The target is a Rhizobium acylphosphatase, an enzyme that hydrolyzes acyl phosphates. Its binding site spans two helices, an adjoining loop and the start of a strand.

Target sequence: MGPVTSHLQERMTIIGDLRAASFIPWIRRHAAKLGLSHSISHASSMRIELELSGPEELIDMMEVGCSLGPIDVWVESIERTVMIGETA

The starting design is a 94-residue minibinder that meets this site with helices 1 and 3.

Starting sequence: SSEEAEKKLIALLIELIIDAMEDIVEDVIEQVPGAEKKAKELKEKFEEAIKKHRNSSLKEAMRELIKIFREFKRVVKKLMEEVAEEEEEEEESQ

In silico complex, binder last:
């Protein structure tokens, strides 16, 4: 139960060989398991941009989940950017 | 307490990694069913290593569990390739 240190909106940019059709469902399953709100604003064979909203600790764990990937996914890097005051 | 909250986060992380390993085994079943038994045995062995981090700090757990999962994925991928190659050779000889 400890207090949530912060509730953030972050963009996660995932770079790698992301062609496997199963990677988007993988991302969605992990966000759901962590109770994070998410959207995917860009998806290509080499780059995915994922917006997340929730506690920083759970976004940290989401980064772990995204770095793993299904058997045919290769994640090279993940970059995080905090989104302050952004509207849709 | 913050120590209790950290312990809960580590347990959640371990559960997340184990679920991800189950997803990898499902990939094996769909793509190379002949490797299923060995992939499940590998999963059990790697689960032992993952659970050792129950008492690690959160930072250490996050770093080490990723390494363990990547090794699991590498070993399973190699197993899938070996079994698939064996099946293709068997098909050609028939």
């Amino acid at each position: 139960m400890g207090p949530v240190t912060s509730h953030l909106q972050e963009r996660m940019t995932i770079i790698g060989d992301l062609r496997a059709a199963s990677f988007i469902p993988w991302i969605r399953r992990h966000a759901a398991k962590l109770g994070l709100s998410h959207s995917i604003s860009h998806a290509s064979s080499m780059r995915i941009e994922l917006e997340l909203s929730g506690p920083e600790e759970l976004i940290d764990m989401m980064e772990v989940g995204c770095s793993l990937g299904p058997i045919d996914v290769w994640v090279e890097s993940i970059e995080r950017t905090v989104m302050i005051g952004e509207t849709a | 307490s913050s120590e209790e909250a950290e312990k809960k986060l580590i347990a959640l992380l371990i559960e997340l990694i184990i679920d991800a390993m189950e997803d990898i085994v499902e990939d094996v079943i769909e793509q190379v069913p002949g490797a299923e038994k060995k992939a499940k045995e590998l999963k059990e062995k790697f689960e032992e290593a993952i659970k050792k981090h129950r008492n690690s700090s959160l930072k250490e757990a996050m770093r080490e569990l990723i390494k363990i999962f990547r090794e699991f994925k590498r070993v399973v991928k190699k197993l899938m390739e070996e079994v698939a190659e064996e099946e293709e050779e068997e098909e050609e000889s028939q």

All structures and binding outcomes here are predictions, and none was measured. Each step makes replacements in the template, the best binder so far, and is judged against it.

## Step 1: Positions 31 and 73

Changing glutamine 31 to methionine and lysine 73 to glutamate is predicted to be strongly deleterious. Binder Lys73 hydrogen-bonds to the target backbone at Leu68, Gly69, Pro70 and Val73. Glutamate only grazes this loop, plausibly because a carboxylate cannot donate to carbonyl oxygens. Met31 also loses glutamine's hydrogen bond to target Asp72.

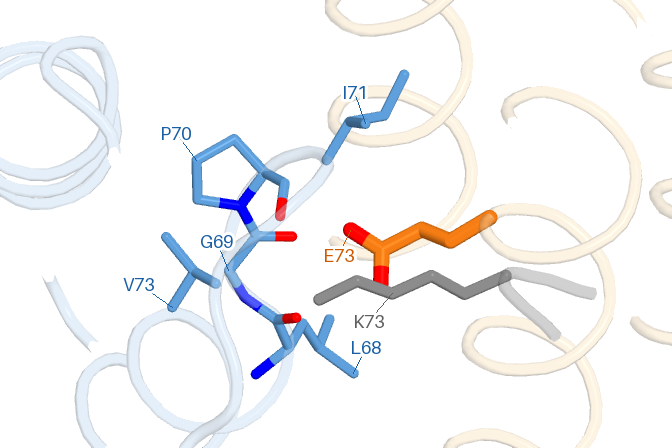
Lysine 73 to glutamate near target Leu68 to Ile71 and Val73, with the old side chain gray, the new orange and target residues blue. In every panel, a dashed line is a polar contact in that particular model; the discussion ignores those that don't recur across predictions.

## Step 2: Positions 20 and 62

With alanine 20 to leucine and methionine 62 to asparagine, the design ranks lower. Leu20 reaches beyond target Trp26 to Leu68 and Gly69, while position 62 shifts from target Asp60 to Val64. Polar links to target Ile71 and Asp72 disappear, perhaps outweighing the added packing.

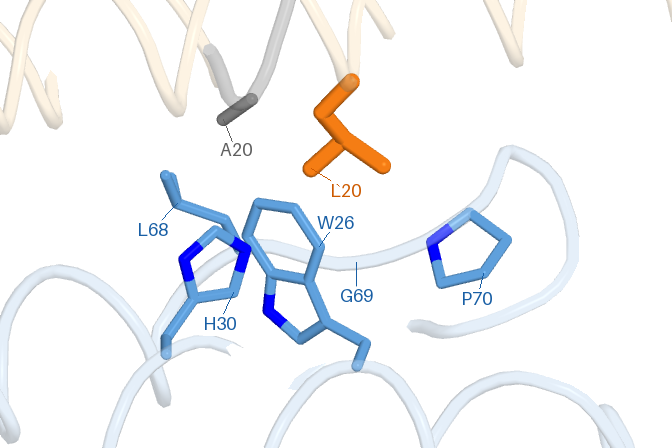
Alanine 20 to leucine near target Trp26, Leu68 and Gly69.

## Step 3: Positions 16 and 66

Leucine 16 to valine with isoleucine 66 to leucine is predicted to be deleterious. The shorter Val16 trades target His30 and Leu34 for Lys33, and position 66 moves from target Val64 to Ser67. Both lose hydrophobic partners, a likely cost.

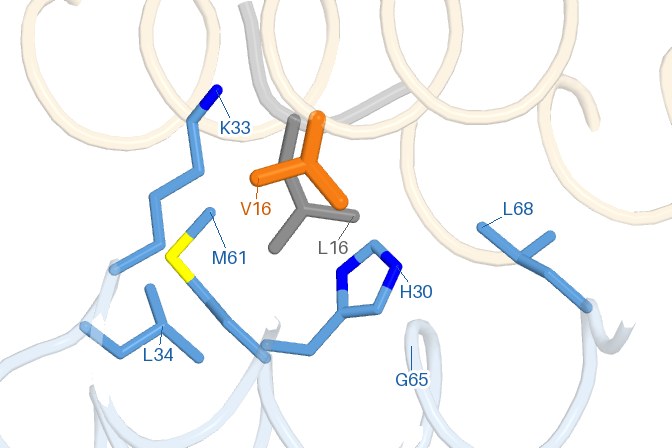
Leucine 16 to valine near target His30, Lys33 and Leu34.

## Step 4: Positions 16 and 19

The rank is essentially unchanged by leucine 16 to isoleucine and aspartate 19 to tyrosine. Ile16 packs against target Leu34 and Met61, and Tyr19 against Arg29, His30 and Lys33. Binder Glu15 takes over aspartate's salt bridge to target Lys33, which may compensate. The template stays.

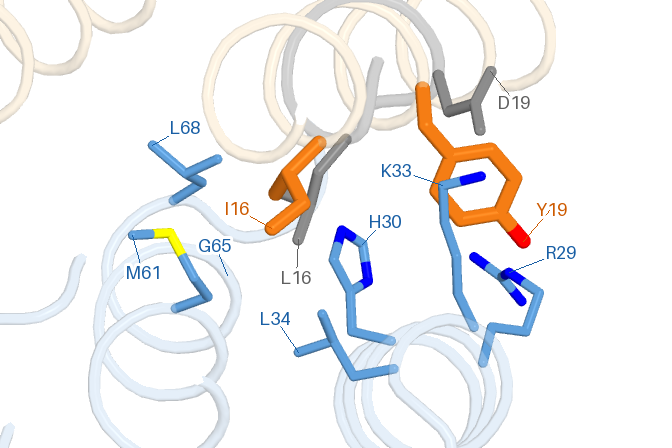
Leucine 16 to isoleucine and aspartate 19 to tyrosine near target Arg29, His30, Lys33, Leu34 and Met61.

## Step 5: Positions 23 and 70

Replacing aspartate 23 and arginine 70 with tyrosines lowers the rank. Tyr23 retains target Trp26 and adds Pro70 but gives up the salt bridge to Arg29. Binder Lys77 also loses its bridge to target Asp72. Position 70 is marginal with either side chain.

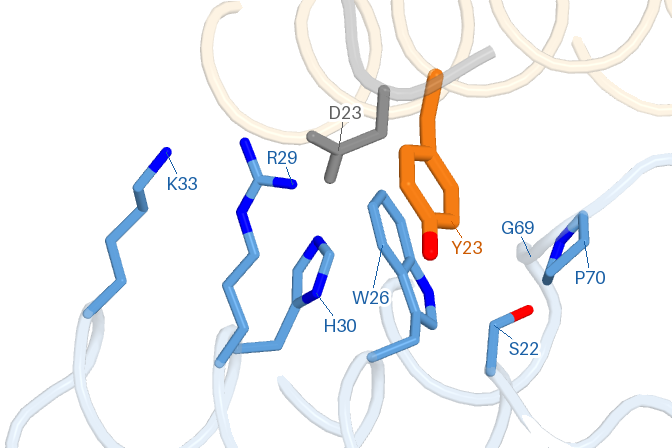
Aspartate 23 to tyrosine near target Trp26, Arg29 and Pro70.

## Step 6: Positions 27, 66 and 77

Aspartate 27 to leucine, isoleucine 66 to valine and lysine 77 to tyrosine together rank far lower. Leu27 still touches target Ile71 but cannot hydrogen-bond to its backbone. Tyr77 leaves target Ile71 and Asp72 for Trp74, while Val66 keeps target Val64. Contacts with target Lys33 and Leu34 also suffer, suggesting wider disruption.

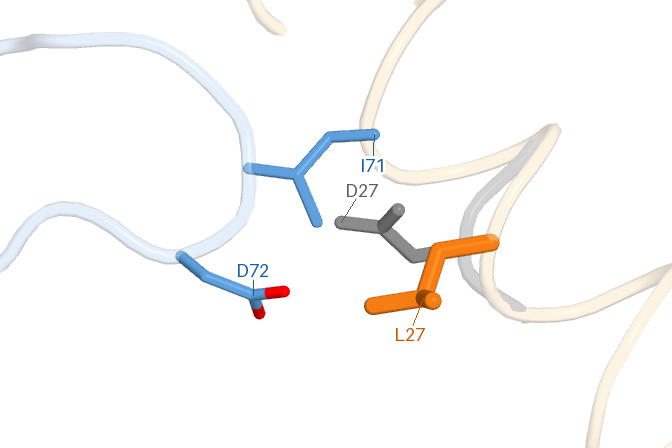
Aspartate 27 to leucine near target Ile71 and Asp72, with the old binder superposed on the new pose.

## Step 7: Positions 16, 20 and 77

Leucine 16 to arginine, alanine 20 to lysine and lysine 77 to arginine are predicted to be severely deleterious. The complex cannot be modelled reliably, so the new contacts are unknown. Long cations may fit poorly where leucine and alanine lay against target Trp26, His30 and Leu34.

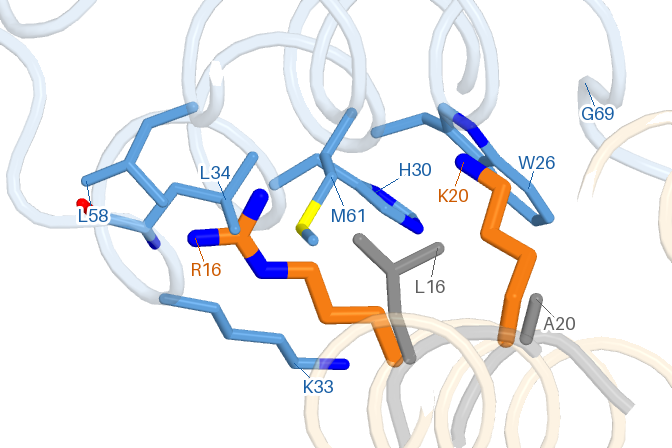
Leucine 16 to arginine and alanine 20 to lysine near target Trp26, His30 and Leu34, with the variant superposed on the earlier pose.

## Step 8: Positions 62, 69 and 84

Methionine 62 to arginine, phenylalanine 69 to tyrosine and alanine 84 to arginine are predicted to be beneficial. Methionine simply rested on target Asp60, whereas Arg62 hydrogen-bonds to its backbone, pairs with Glu63 and packs against Val64. Tyr69 keeps target Leu68 and adds a hydrogen bond to the Gly69 backbone. Position 84 makes no lasting contact. The new polar bonds probably help, and all three replacements enter the template.

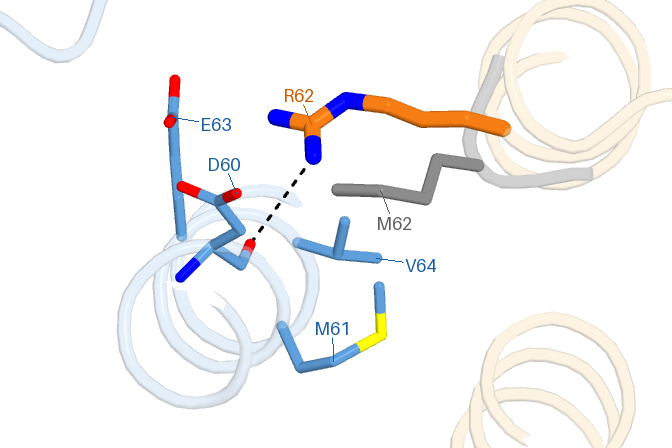
Methionine 62 to arginine near target Asp60, Glu63 and Val64.

## Step 9: Positions 24 and 62

Isoleucine 24 to leucine with arginine 62 to lysine is predicted to be neutral. Leu24 keeps target Ile71 but loses Pro70, and Lys62 merely brushes target Asp60 and Met61. Binder Lys77 regains target Ile71, but the contacts do not fully explain this tolerance. Neither replacement is kept.

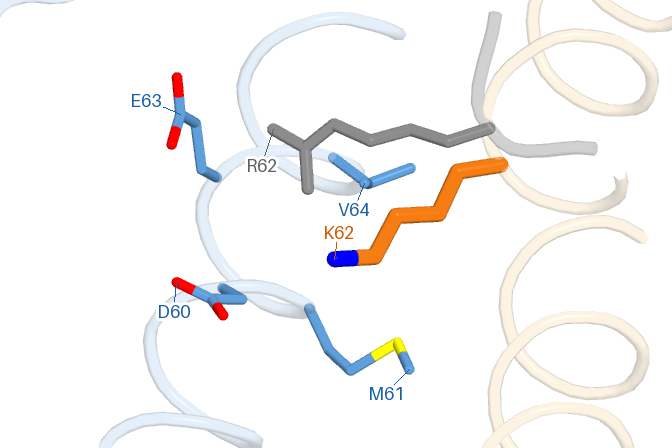
Arginine 62 to lysine near target Asp60, Met61, Glu63 and Val64.

## Step 10: Positions 20 and 77

The design ranks higher with alanine 20 to serine and lysine 77 to histidine. Serine preserves the packing on target Trp26 and adds a hydrogen bond to His30 with little extra bulk. His77 exchanges the salt bridge to target Asp72 for packing on Ile71. Either may contribute, and both are carried forward.

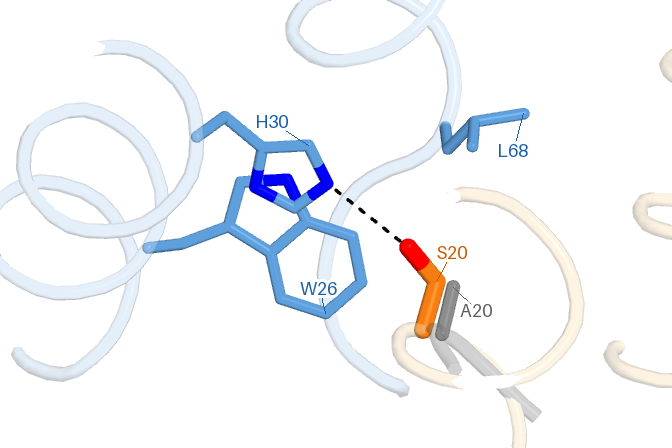
Alanine 20 to serine near target Trp26 and His30.

## Step 11: Positions 15 and 16

Glutamate 15 to glutamine and leucine 16 to tyrosine lower the rank. Uncharged Gln15 loses the template's salt bridge to target Lys33. Tyr16 keeps target His30 and adds Met61, so the lost charge or the ring's bulk may be responsible.

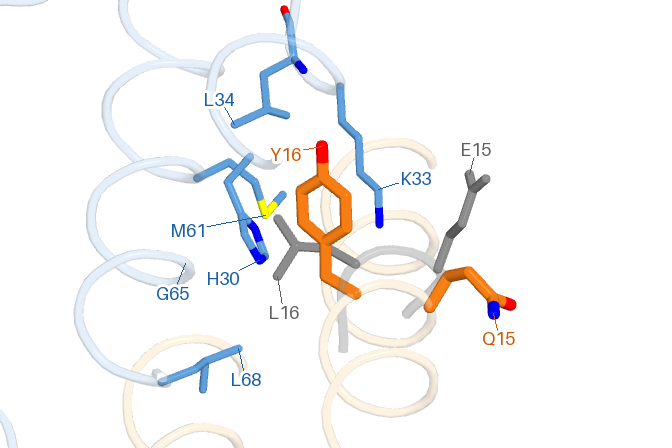
Glutamate 15 to glutamine and leucine 16 to tyrosine near target His30, Lys33 and Met61.

## Step 12: Positions 15 and 73

Glutamate 15 to proline with lysine 73 to isoleucine is predicted to be highly deleterious. Pro15 loses target Lys33 and may distort helix 1. Ile73 still touches target Ile71 but has no amine to bond with the loop backbone.

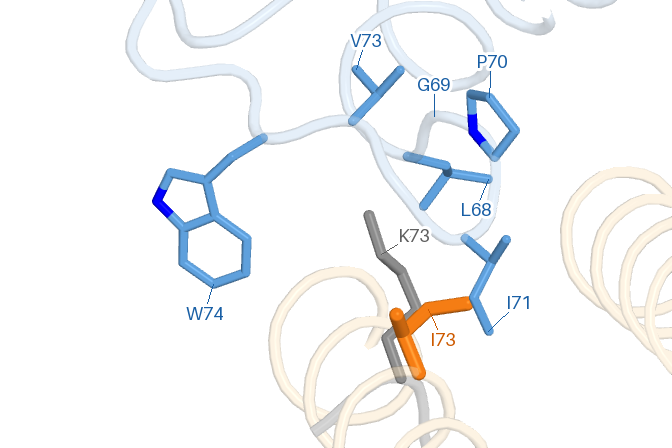
Lysine 73 to isoleucine near target Leu68 to Ile71, Val73 and Trp74.

## Step 13: Positions 17, 24 and 31

The rank falls sharply with isoleucine 17 to leucine, isoleucine 24 to asparagine and glutamine 31 to methionine. Leu17 keeps target Leu68, and position 31 was already peripheral. Asn24 hydrogen-bonds to the target Ile71 backbone but loses Pro70, while binder Lys73 loses its bond to target Leu68. A polar residue may unsettle this hydrophobic patch.

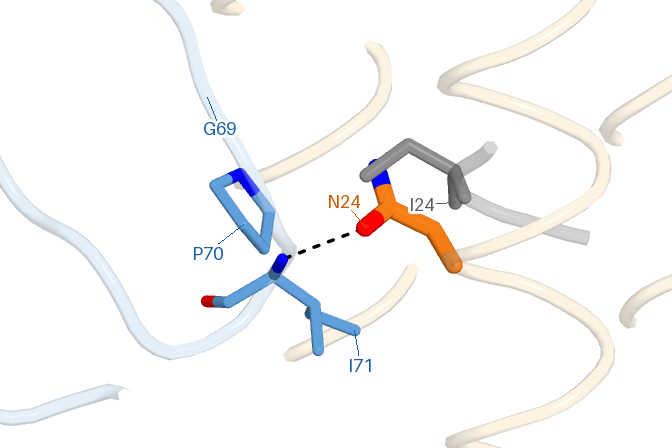
Isoleucine 24 to asparagine near target Gly69, Pro70 and Ile71.

## Step 14: Positions 69 and 73

Changing tyrosine 69 and lysine 73 to phenylalanines ranks far lower. The rings pack against target Leu68 and Ile71, respectively, but neither can hydrogen-bond to the loop. A new bond from binder His77 to the target Ile71 backbone apparently cannot compensate.

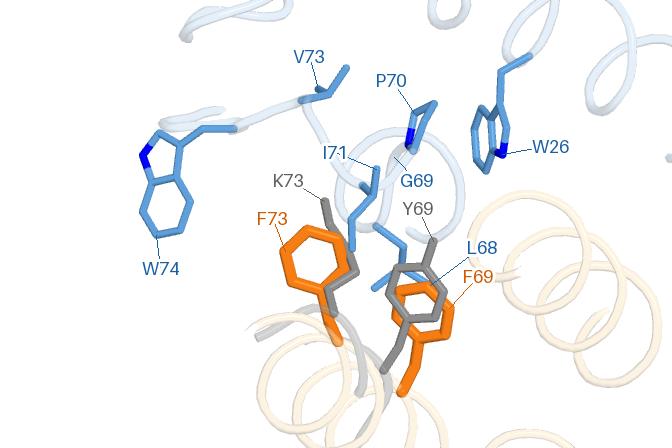
Tyrosine 69 and lysine 73 to phenylalanines near target Leu68 to Ile71 and Val73.

## Step 15: Positions 12 and 20

Leucine 12 to phenylalanine and serine 20 to alanine are predicted to be deleterious. Phe12 leaves target Leu34 and only skims Met61. Ala20 retains target Trp26 but lacks the hydroxyl that bonded to His30. Either loss could matter.

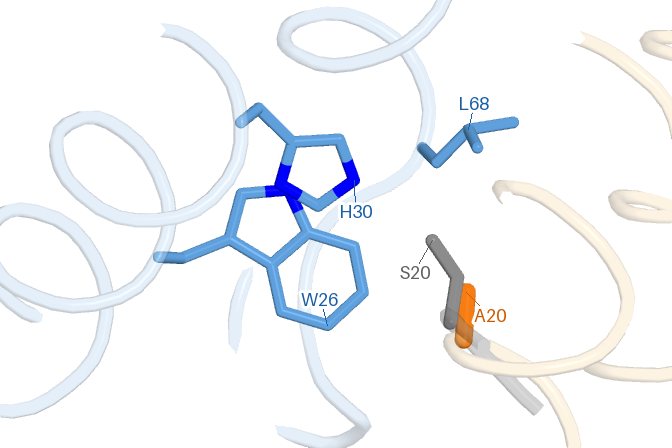
Serine 20 to alanine near target Trp26 and His30.

## Step 16: Positions 16 and 76

Leucine 16 to isoleucine with valine 76 to leucine ranks higher. Position 16 turns from target His30 to Met61, and the longer Leu76 stays on target Ile71. Binder Ile24 gains target Trp26, and binder Val28 reaches target Ile71 as binder Met80 leaves it. Better hydrophobic fit is a plausible cause, and both replacements are kept.

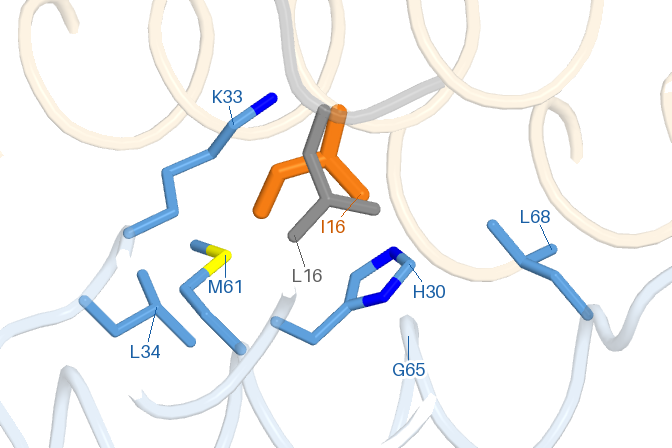
Leucine 16 to isoleucine near target His30, Leu34 and Met61.

## What the target favors

The best design combines steps 8, 10 and 16. It ranks far higher than the start, with a confidently predicted interface.

Final sequence: SSEEAEKKLIALLIEIIIDSMEDIVEDVIEQVPGAEKKAKELKEKFEEAIKKHRNSSLKEARRELIKIYREFKRVLHKLMEEVREEEEEEEESQ

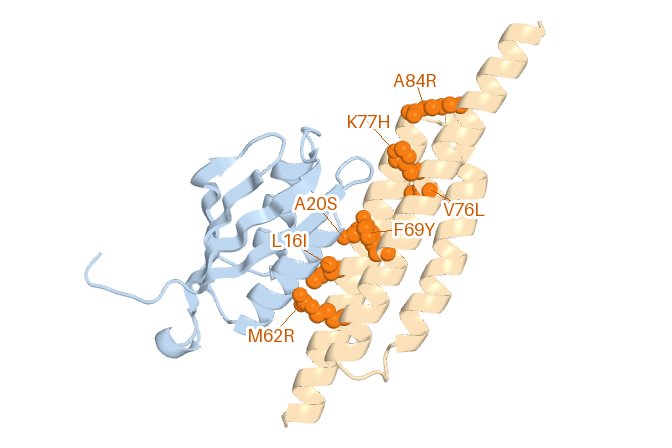
The final complex, with the target pale blue, the binder pale orange and side chains that differ from the start as orange spheres.

Because replacements came in groups, individual roles remain inferences. Above all, the predictions favor hydrogen-bond donors facing the target's loop backbone, supplied by binder Lys73 and Tyr69. Every variant lacking Lys73 ranks far lower.

They also favor aliphatic side chains at binder positions 9, 12, 13, 16, 17 and 66, covering target Leu34, Met61, Val64 and Leu68. Binder Ile24, Val28, Leu76 and His77 surround target Ile71. Position 20 suits a small residue, apparently serine, beside target Trp26 and His30. At the rim, an acid at binder position 15 or 19 complements target Lys33, and binder Arg62 complements target Glu63, although a variant with lysine there ranks similarly.

The predictions argue against long cations at binder positions 16 and 20, aromatic rings at 12 and 16, asparagine at 24, and trading the loop's hydrogen bonds for hydrophobic bulk.